Researcher: The target is an HNH nuclease domain-containing protein from Streptomyces, possibly just one domain of it. The site spans charged helices, short strands and the loops between them.

Target sequence: MEREAYTRKEIGERDGWECGHCLTPVPREADPRDPRAPQVDHITAVVQGGADTRDNVTISHRYCNADRWGLGRRCTPAQAGERLARAVVVYEARRGAAR

Starting binder, an 83-residue minibinder: MSLEEIGRRGAAAMEEVLVPRLREAAERKLREGRPEVGAAILEAAREAEEVLREMRRRGESSPSLQAALIRVRRRHREALRRR

Structure prediction before any mutation:
Amino acid sequence: MEREAYTRKEIGERDGWECGHCLTPVPREADPRDPRAPQVDHITAVVQGGADTRDNVTISHRYCNADRWGLGRRCTPAQAGERLARAVVVYEARRGAAR
Amino acid sequence: MSLEEIGRRGAAAMEEVLVPRLREAAERKLREGRPEVGAAILEAAREAEEVLREMRRRGESSPSLQAALIRVRRRHREALRRR
Repeated sequence: MEREAYTRKEIGERDGWECGHCLTPVPREADPRDPRAPQVDHITAVVQGGADTRDNVTISHRYCNADRWGLGRRCTPAQAGERLARAVVVYEARRGAAR
Repeated sequence: MSLEEIGRRGAAAMEEVLVPRLREAAERKLREGRPEVGAAILEAAREAEEVLREMRRRGESSPSLQAALIRVRRRHREALRRR
């Protein structure tokens, strides 16, 4: 089993903090529940035989990663950005209501 | 304009400028006397253009097209690191 040690910071710096899916900036820090939060995403999922290596990962937004396993794997960058923006609207509305 | 529209337009803008941005980077490397880096970036630009053209033709992406676009962008960054 091929595995490498890497950190989110390392992958983010390598990828210029641009999401692998929607191409827009990924913040270095965010509320864990924020759809924009930084995550490391496997390009080929481990359960589909993808290696856990630097070559097989990209920096991404939480929602760009989390949504991918449903119908999101067919999204172009613009479509992924639209889905993320929708999730952000919901997240911000809930934060505003909680205040 | 909704926050959804703003986000979609940002991603669409990045999608549209990717190939021009790569070509400009290649031209810069040629001017810097780094033709091997410039050539590598031009190859990445051609691949990005083909991937984006296929996405447009299909009206959607796929796992293989998503991976191809990620690899092209990474190749560009790797070429820049070689100085």

Modeller: Every structure and outcome here comes from prediction, not measurement. Each trial mutates the binder and is compared with the baseline, the best design so far.

Researcher: The first trial combines E4Q, E15I and R73A. Binder E4 and R73 form salt bridges with target R86 and E18, while binder E15 hydrogen-bonds to the backbone of target A78.

Modeller: Predicted binding is greatly reduced, and no reliable complex emerges. Losing several polar anchors at once may be responsible, but their shares cannot be separated.

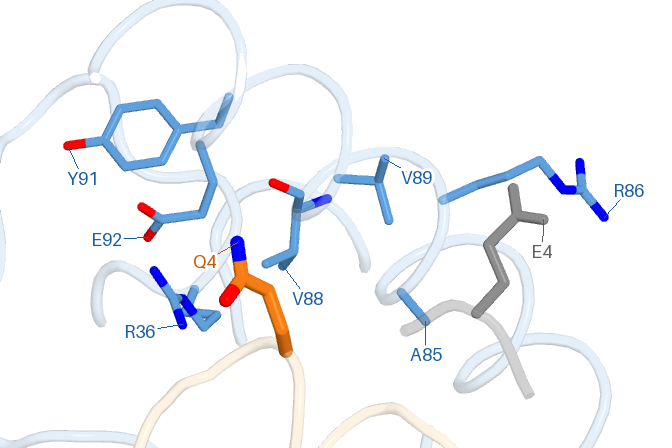
E4Q overlaid on the baseline near target A85, R86 and V89, with the old side chain gray, the new orange and target residues blue. Here and below, any dashes link polar atoms that lie close in one sampled model; only those that persist from model to model count as bonds in the text.

Researcher: What about Q66R with H76Y? Binder Q66 hydrogen-bonds to the target backbone at R73 and C75; binder H76 has no stable contact.

Modeller: The pair is predicted to improve binding and becomes the baseline. Binder R66 reaches target H21, the I43 backbone and D41, where it forms a salt bridge. That charge pairing plausibly helps, although Y76, still without lasting contacts, could contribute indirectly.

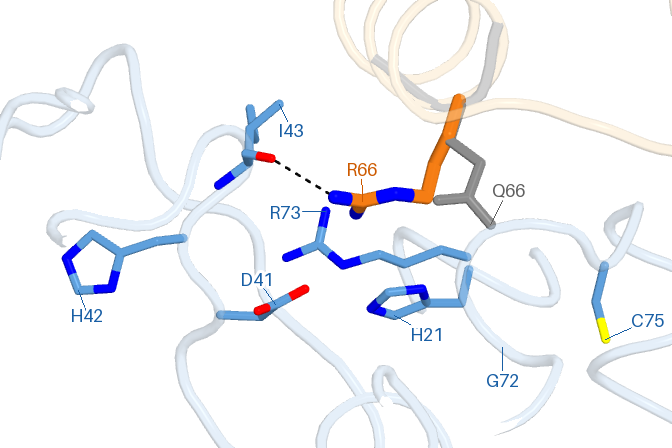
Q66R among target H21, D41, I43 and R73.

Researcher: And E15K with R73Y? Binder E15 rests on target P77, and binder R73 touches target E18, C19 and L23.

Modeller: They are computed to be strongly unfavorable, leaving no dependable binding mode. Tyrosine cannot replace the salt bridge, and lysine reverses a charge; either could matter.

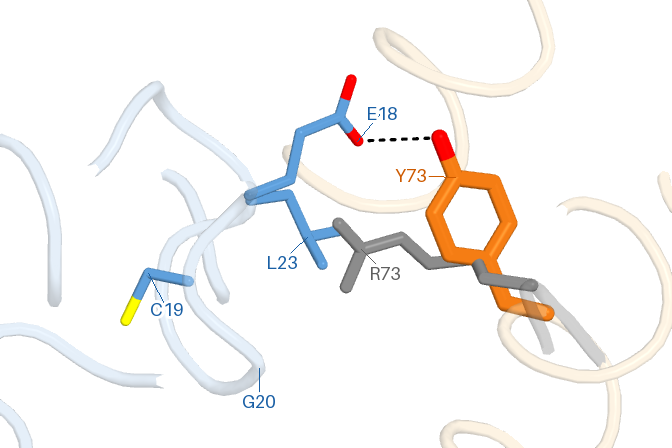
R73Y beside target E18, C19 and L23.

Researcher: How do E60N and R66K fare? Binder E60 now only grazes target R74 and T76, while R66 pairs with target D41.

Modeller: Predicted binding is essentially unchanged, so the baseline stays. Binder N60 remains peripheral. K66 lacks the salt bridge but hydrogen-bonds to target H21 and the G72 and C75 backbone, perhaps compensating.

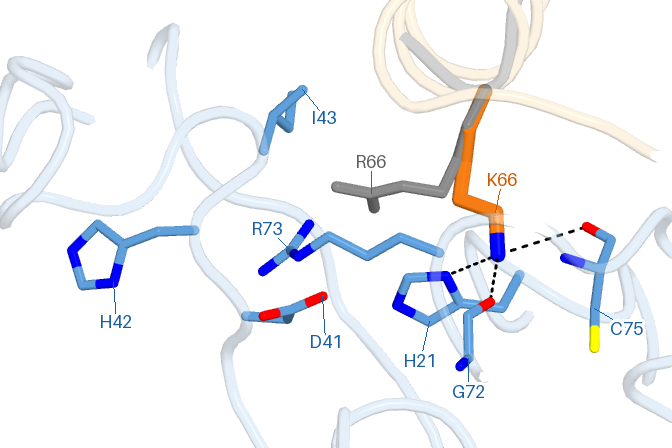
R66K with target H21, D41, G72 and C75.

Researcher: Consider R58S and S62D. Binder R58 lies near the like-charged target R74, and binder S62 brushes target R73 and R74.

Modeller: Together they are predicted to impair binding severely. Neither new residue holds a contact. Binder S61 loses its backbone hydrogen bond to target R74, and R66 loses its salt bridge. A disturbed binder loop may outweigh any relief from repulsion.

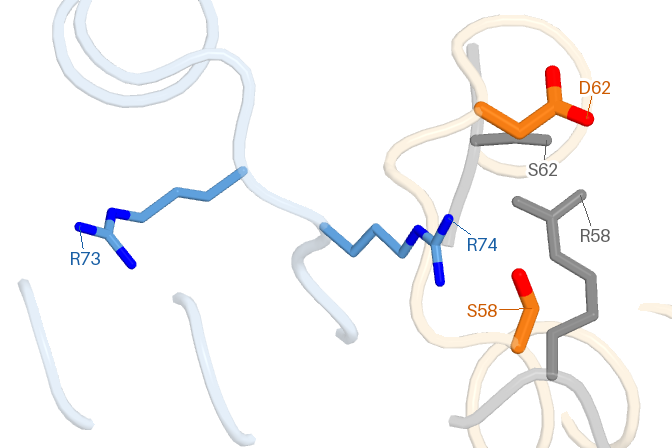
S62D and R58S near target R73 and R74.

Researcher: What of I6L and L22Y? Binder I6 leans on target T24; L22 has no regular partner.

Modeller: Predicted binding is improved, and both are carried forward. Neither new side chain touches the target consistently, so their contacts don't explain the gain. Elsewhere, binder E4 pairs with target R86 again and binder S62 gains a backbone hydrogen bond to target R73, suggesting slightly different seating.

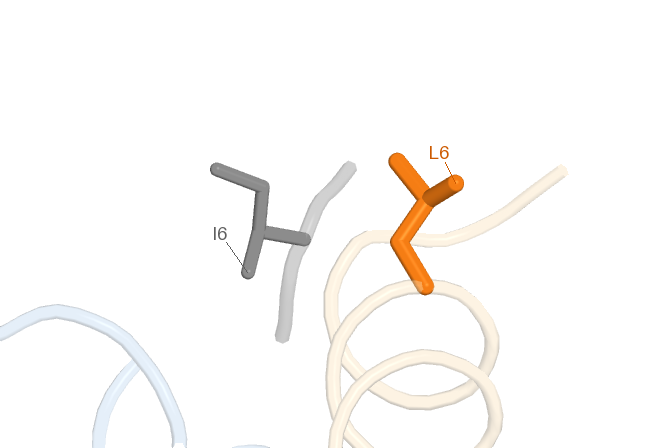
I6L in superposed binders, with no target residue close enough to draw.

Researcher: Take E24A and G38A, both at binder positions without steady target contact.

Modeller: They leave predicted binding about the same and are not adopted. The alanines also stay off the interface, which probably explains the indifference.

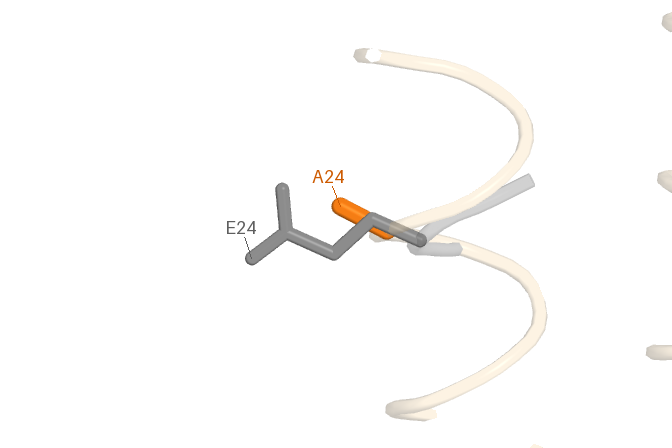
E24A, with no target residue within drawing range.

Researcher: What happens with E4H and I70W? Binder E4 contacts target A85 and R86, and binder I70 nestles against target G20, I43 and T58.

Modeller: Predicted binding is sharply reduced. Binder H4 moves to target V88 and V89, without the salt bridge. W70 adds contacts with target H21 and H42, but binder S62 and P63 lose theirs with target R73. The bulky ring may displace its neighbors, though H4 could share the blame.

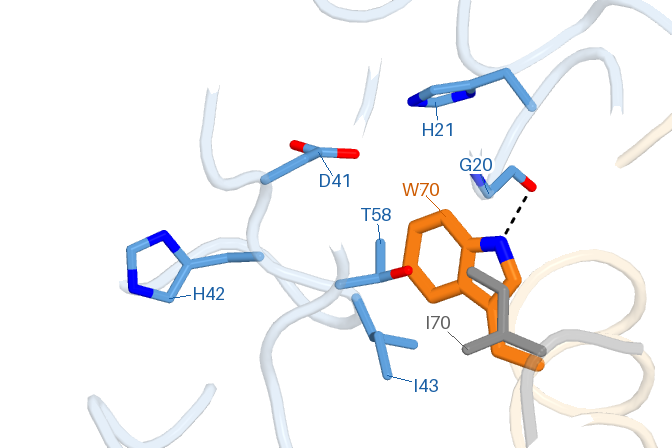
I70W among target G20, H21, H42, I43 and T58.

Researcher: And M55Q with S62V? Binder M55 skims target T76 and P77, while S62 bonds backbone to backbone with target R73.

Modeller: This trial is computed to be highly unfavorable, with no trustworthy placement of the binder. Branched valine might distort the loop, as aspartate may have done, but neither substitution appears alone.

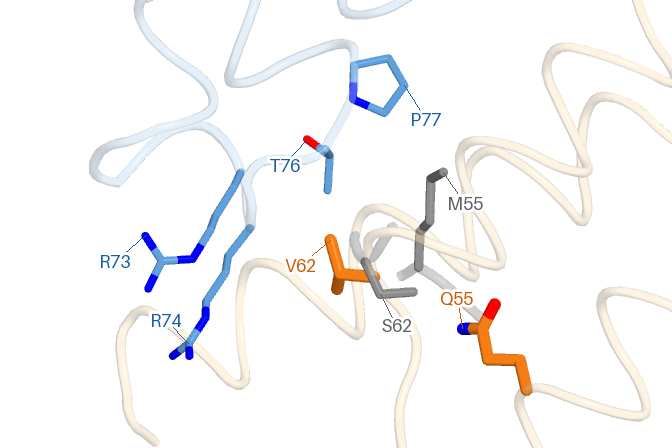
S62V and M55Q near target R73, R74, T76 and P77.

Researcher: How about G7L, E24A and E60K? Binder G7 hardly reaches target G81 and A85, E24 has no partner, and E60 currently forms a salt bridge with target R74.

Modeller: The combination is predicted to improve binding, and all three join the baseline. Binder L7 packs against target A85 and V88, A24 stays off the interface, and K60 gives up the salt bridge. Leucine covering a hydrophobic patch is the likeliest explanation, though it is not isolated.

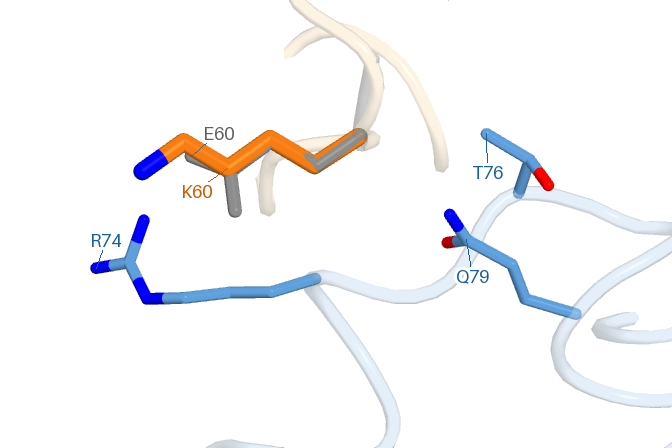
E60K near target R74, T76 and Q79.

Researcher: Consider L7F, R74E and R77D. Binder L7 covers that patch. Binder R74 and R77 form salt bridges with target D15 and E18 respectively, and also bond to target backbone.

Modeller: Predicted binding is drastically reduced. The binder sits differently, and none of the new residues keeps a stable contact. Placing acids opposite acids probably causes repulsion, while the phenylalanine's part is unclear.

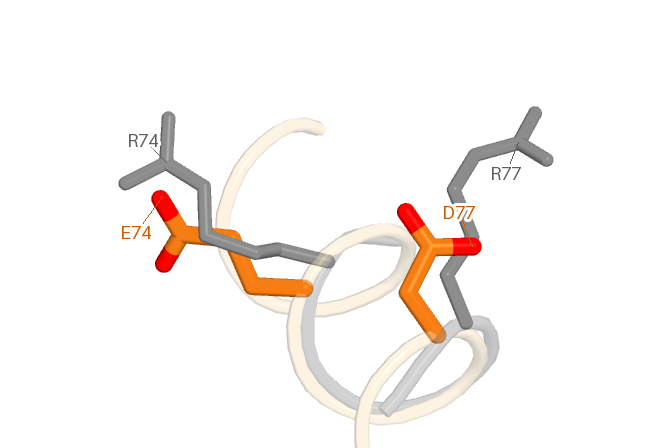
R74E and R77D in superposed binders, with no target residue close enough to draw.

Researcher: What about L18H and S61Y? Binder L18 grazes target L23. Binder S61 lies against target R74 and C75, with a backbone hydrogen bond to the former.

Modeller: They are predicted to impair binding heavily, and no convincing complex forms. Tyrosine may be too large for this close approach, or histidine may upset the binder's own packing.

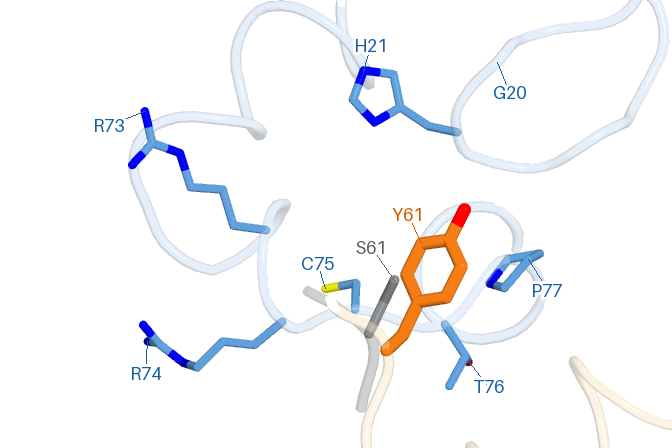
S61Y beside target R73, R74 and C75.

Researcher: And R8K with R66G? Binder R8 rests on target E82, while R66 engages target H21, D41, H42, I43 and R73.

Modeller: Predicted binding is virtually unchanged, and the baseline holds. Binder K8 touches target E82 and A85, but G66 retains nothing. Binder R71 picks up target I43, possibly compensating. Despite its contacts, arginine at 66 appears dispensable in this setting.

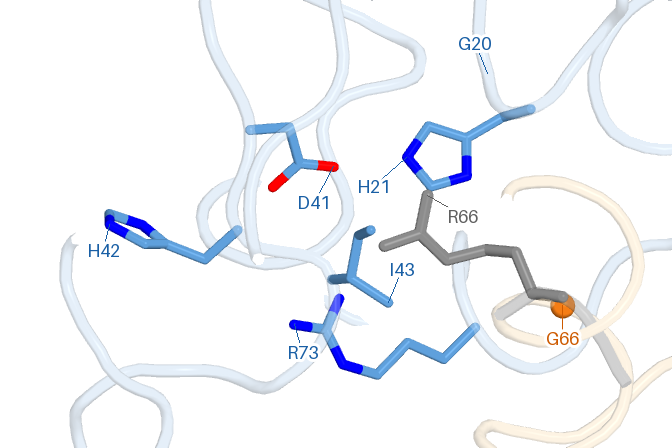
R66G near target H21, D41, H42 and I43.

Researcher: How do L7Y, L18Q and R77K compare? Binder L7 sits on target A85 and V88, L18 brushes target L23, and R77 engages target D15 and E18.

Modeller: They are computed to be unfavorable and are dropped. Binder K77 preserves the arginine's contacts and Q18 packs against target L23, but Y7 shifts to target R36 and L84. Leaving the hydrophobic patch may be the cost, although binder R74 also loses its salt bridge.

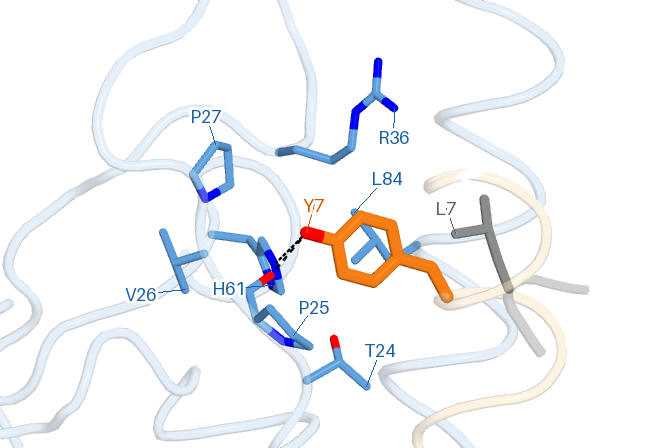
L7Y with target R36 and L84.

Researcher: Take R66Y and R74Q. Binder R66 pairs with target D41; binder R74 pairs with target D15 and bonds to the target's D55 and V57 backbone.

Modeller: Predicted binding holds roughly level, so the baseline remains. Binder Y66 hydrogen-bonds to target H21 and D41, and Q74 keeps the bond to target V57. Neutral hydrogen-bond donors seem adequate here, perhaps partly because they avoid repulsion from target R73 and R14.

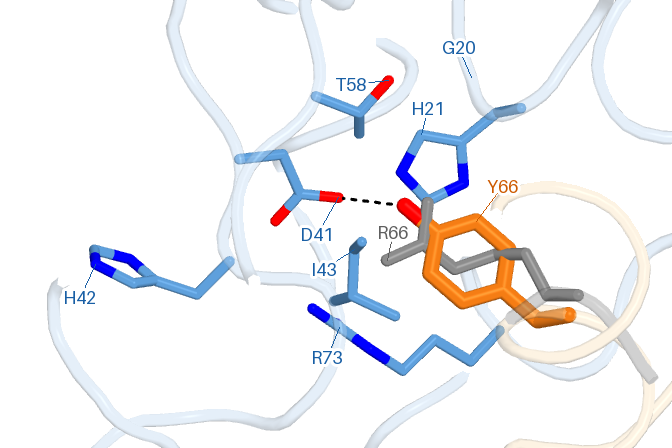
R66Y among target H21, D41, I43 and R73.

Researcher: What of E4A, L18A and R73Q? Binder E4 touches target A85 and V89, L18 skims target L23, and R73 forms a salt bridge with target E18.

Modeller: Predicted binding is greatly reduced, with no reliable arrangement of the two chains. Every replacement of binder R73 accompanies such a collapse, suggesting it matters, though other mutations always come along.

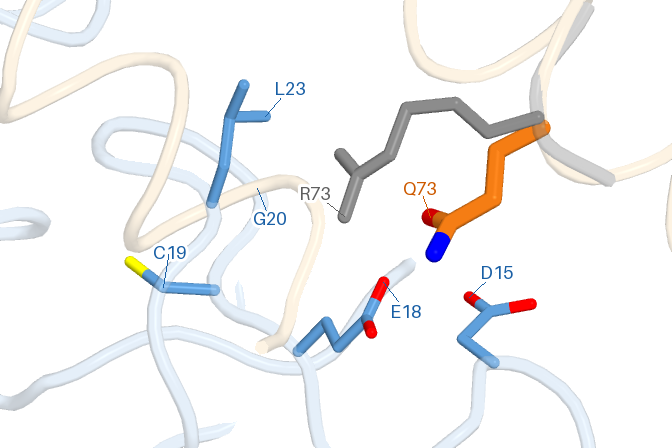
R73Q overlaid on the baseline near target E18, C19 and L23.

Researcher: Which design comes out best overall?

Modeller: The one carrying I6L, G7L, L22Y, E24A, E60K, Q66R and H76Y. Its predicted binding is greatly improved over the start, with a confidently modelled interface.

Final sequence: MSLEELLRRGAAAMEEVLVPRYRAAAERKLREGRPEVGAAILEAAREAEEVLREMRRRGKSSPSLRAALIRVRRRYREALRRR

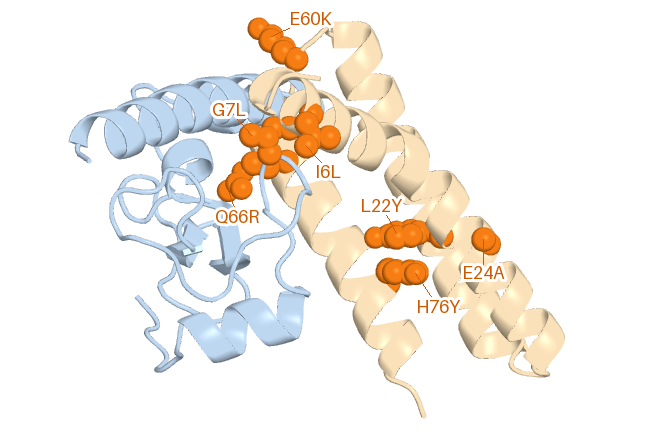
The final complex, with the target pale blue, the binder pale orange and side chains differing from the start as orange spheres.

Researcher: So what does this target want from a binder?

Modeller: The predictions favor positive side chains facing target D15 and E18, especially binder R73 and R77, supported by R21. They favor medium-sized aliphatic residues: binder L7 on target A85 and V88, and I70 against target G20, I43 and T58. Small serines at binder 61 and 62 suit backbone pairing with target R74 and R73. Binder E4 and E15 are worth keeping along the target's helical face.

Binder position 66 is permissive, and 74 can accept glutamine. The predictions argue against acids at binder 74 and 77, aromatics at 7, 61 and 70, and replacing S62 or R73. These preferences are all inferred from combined mutations, so each remains tentative.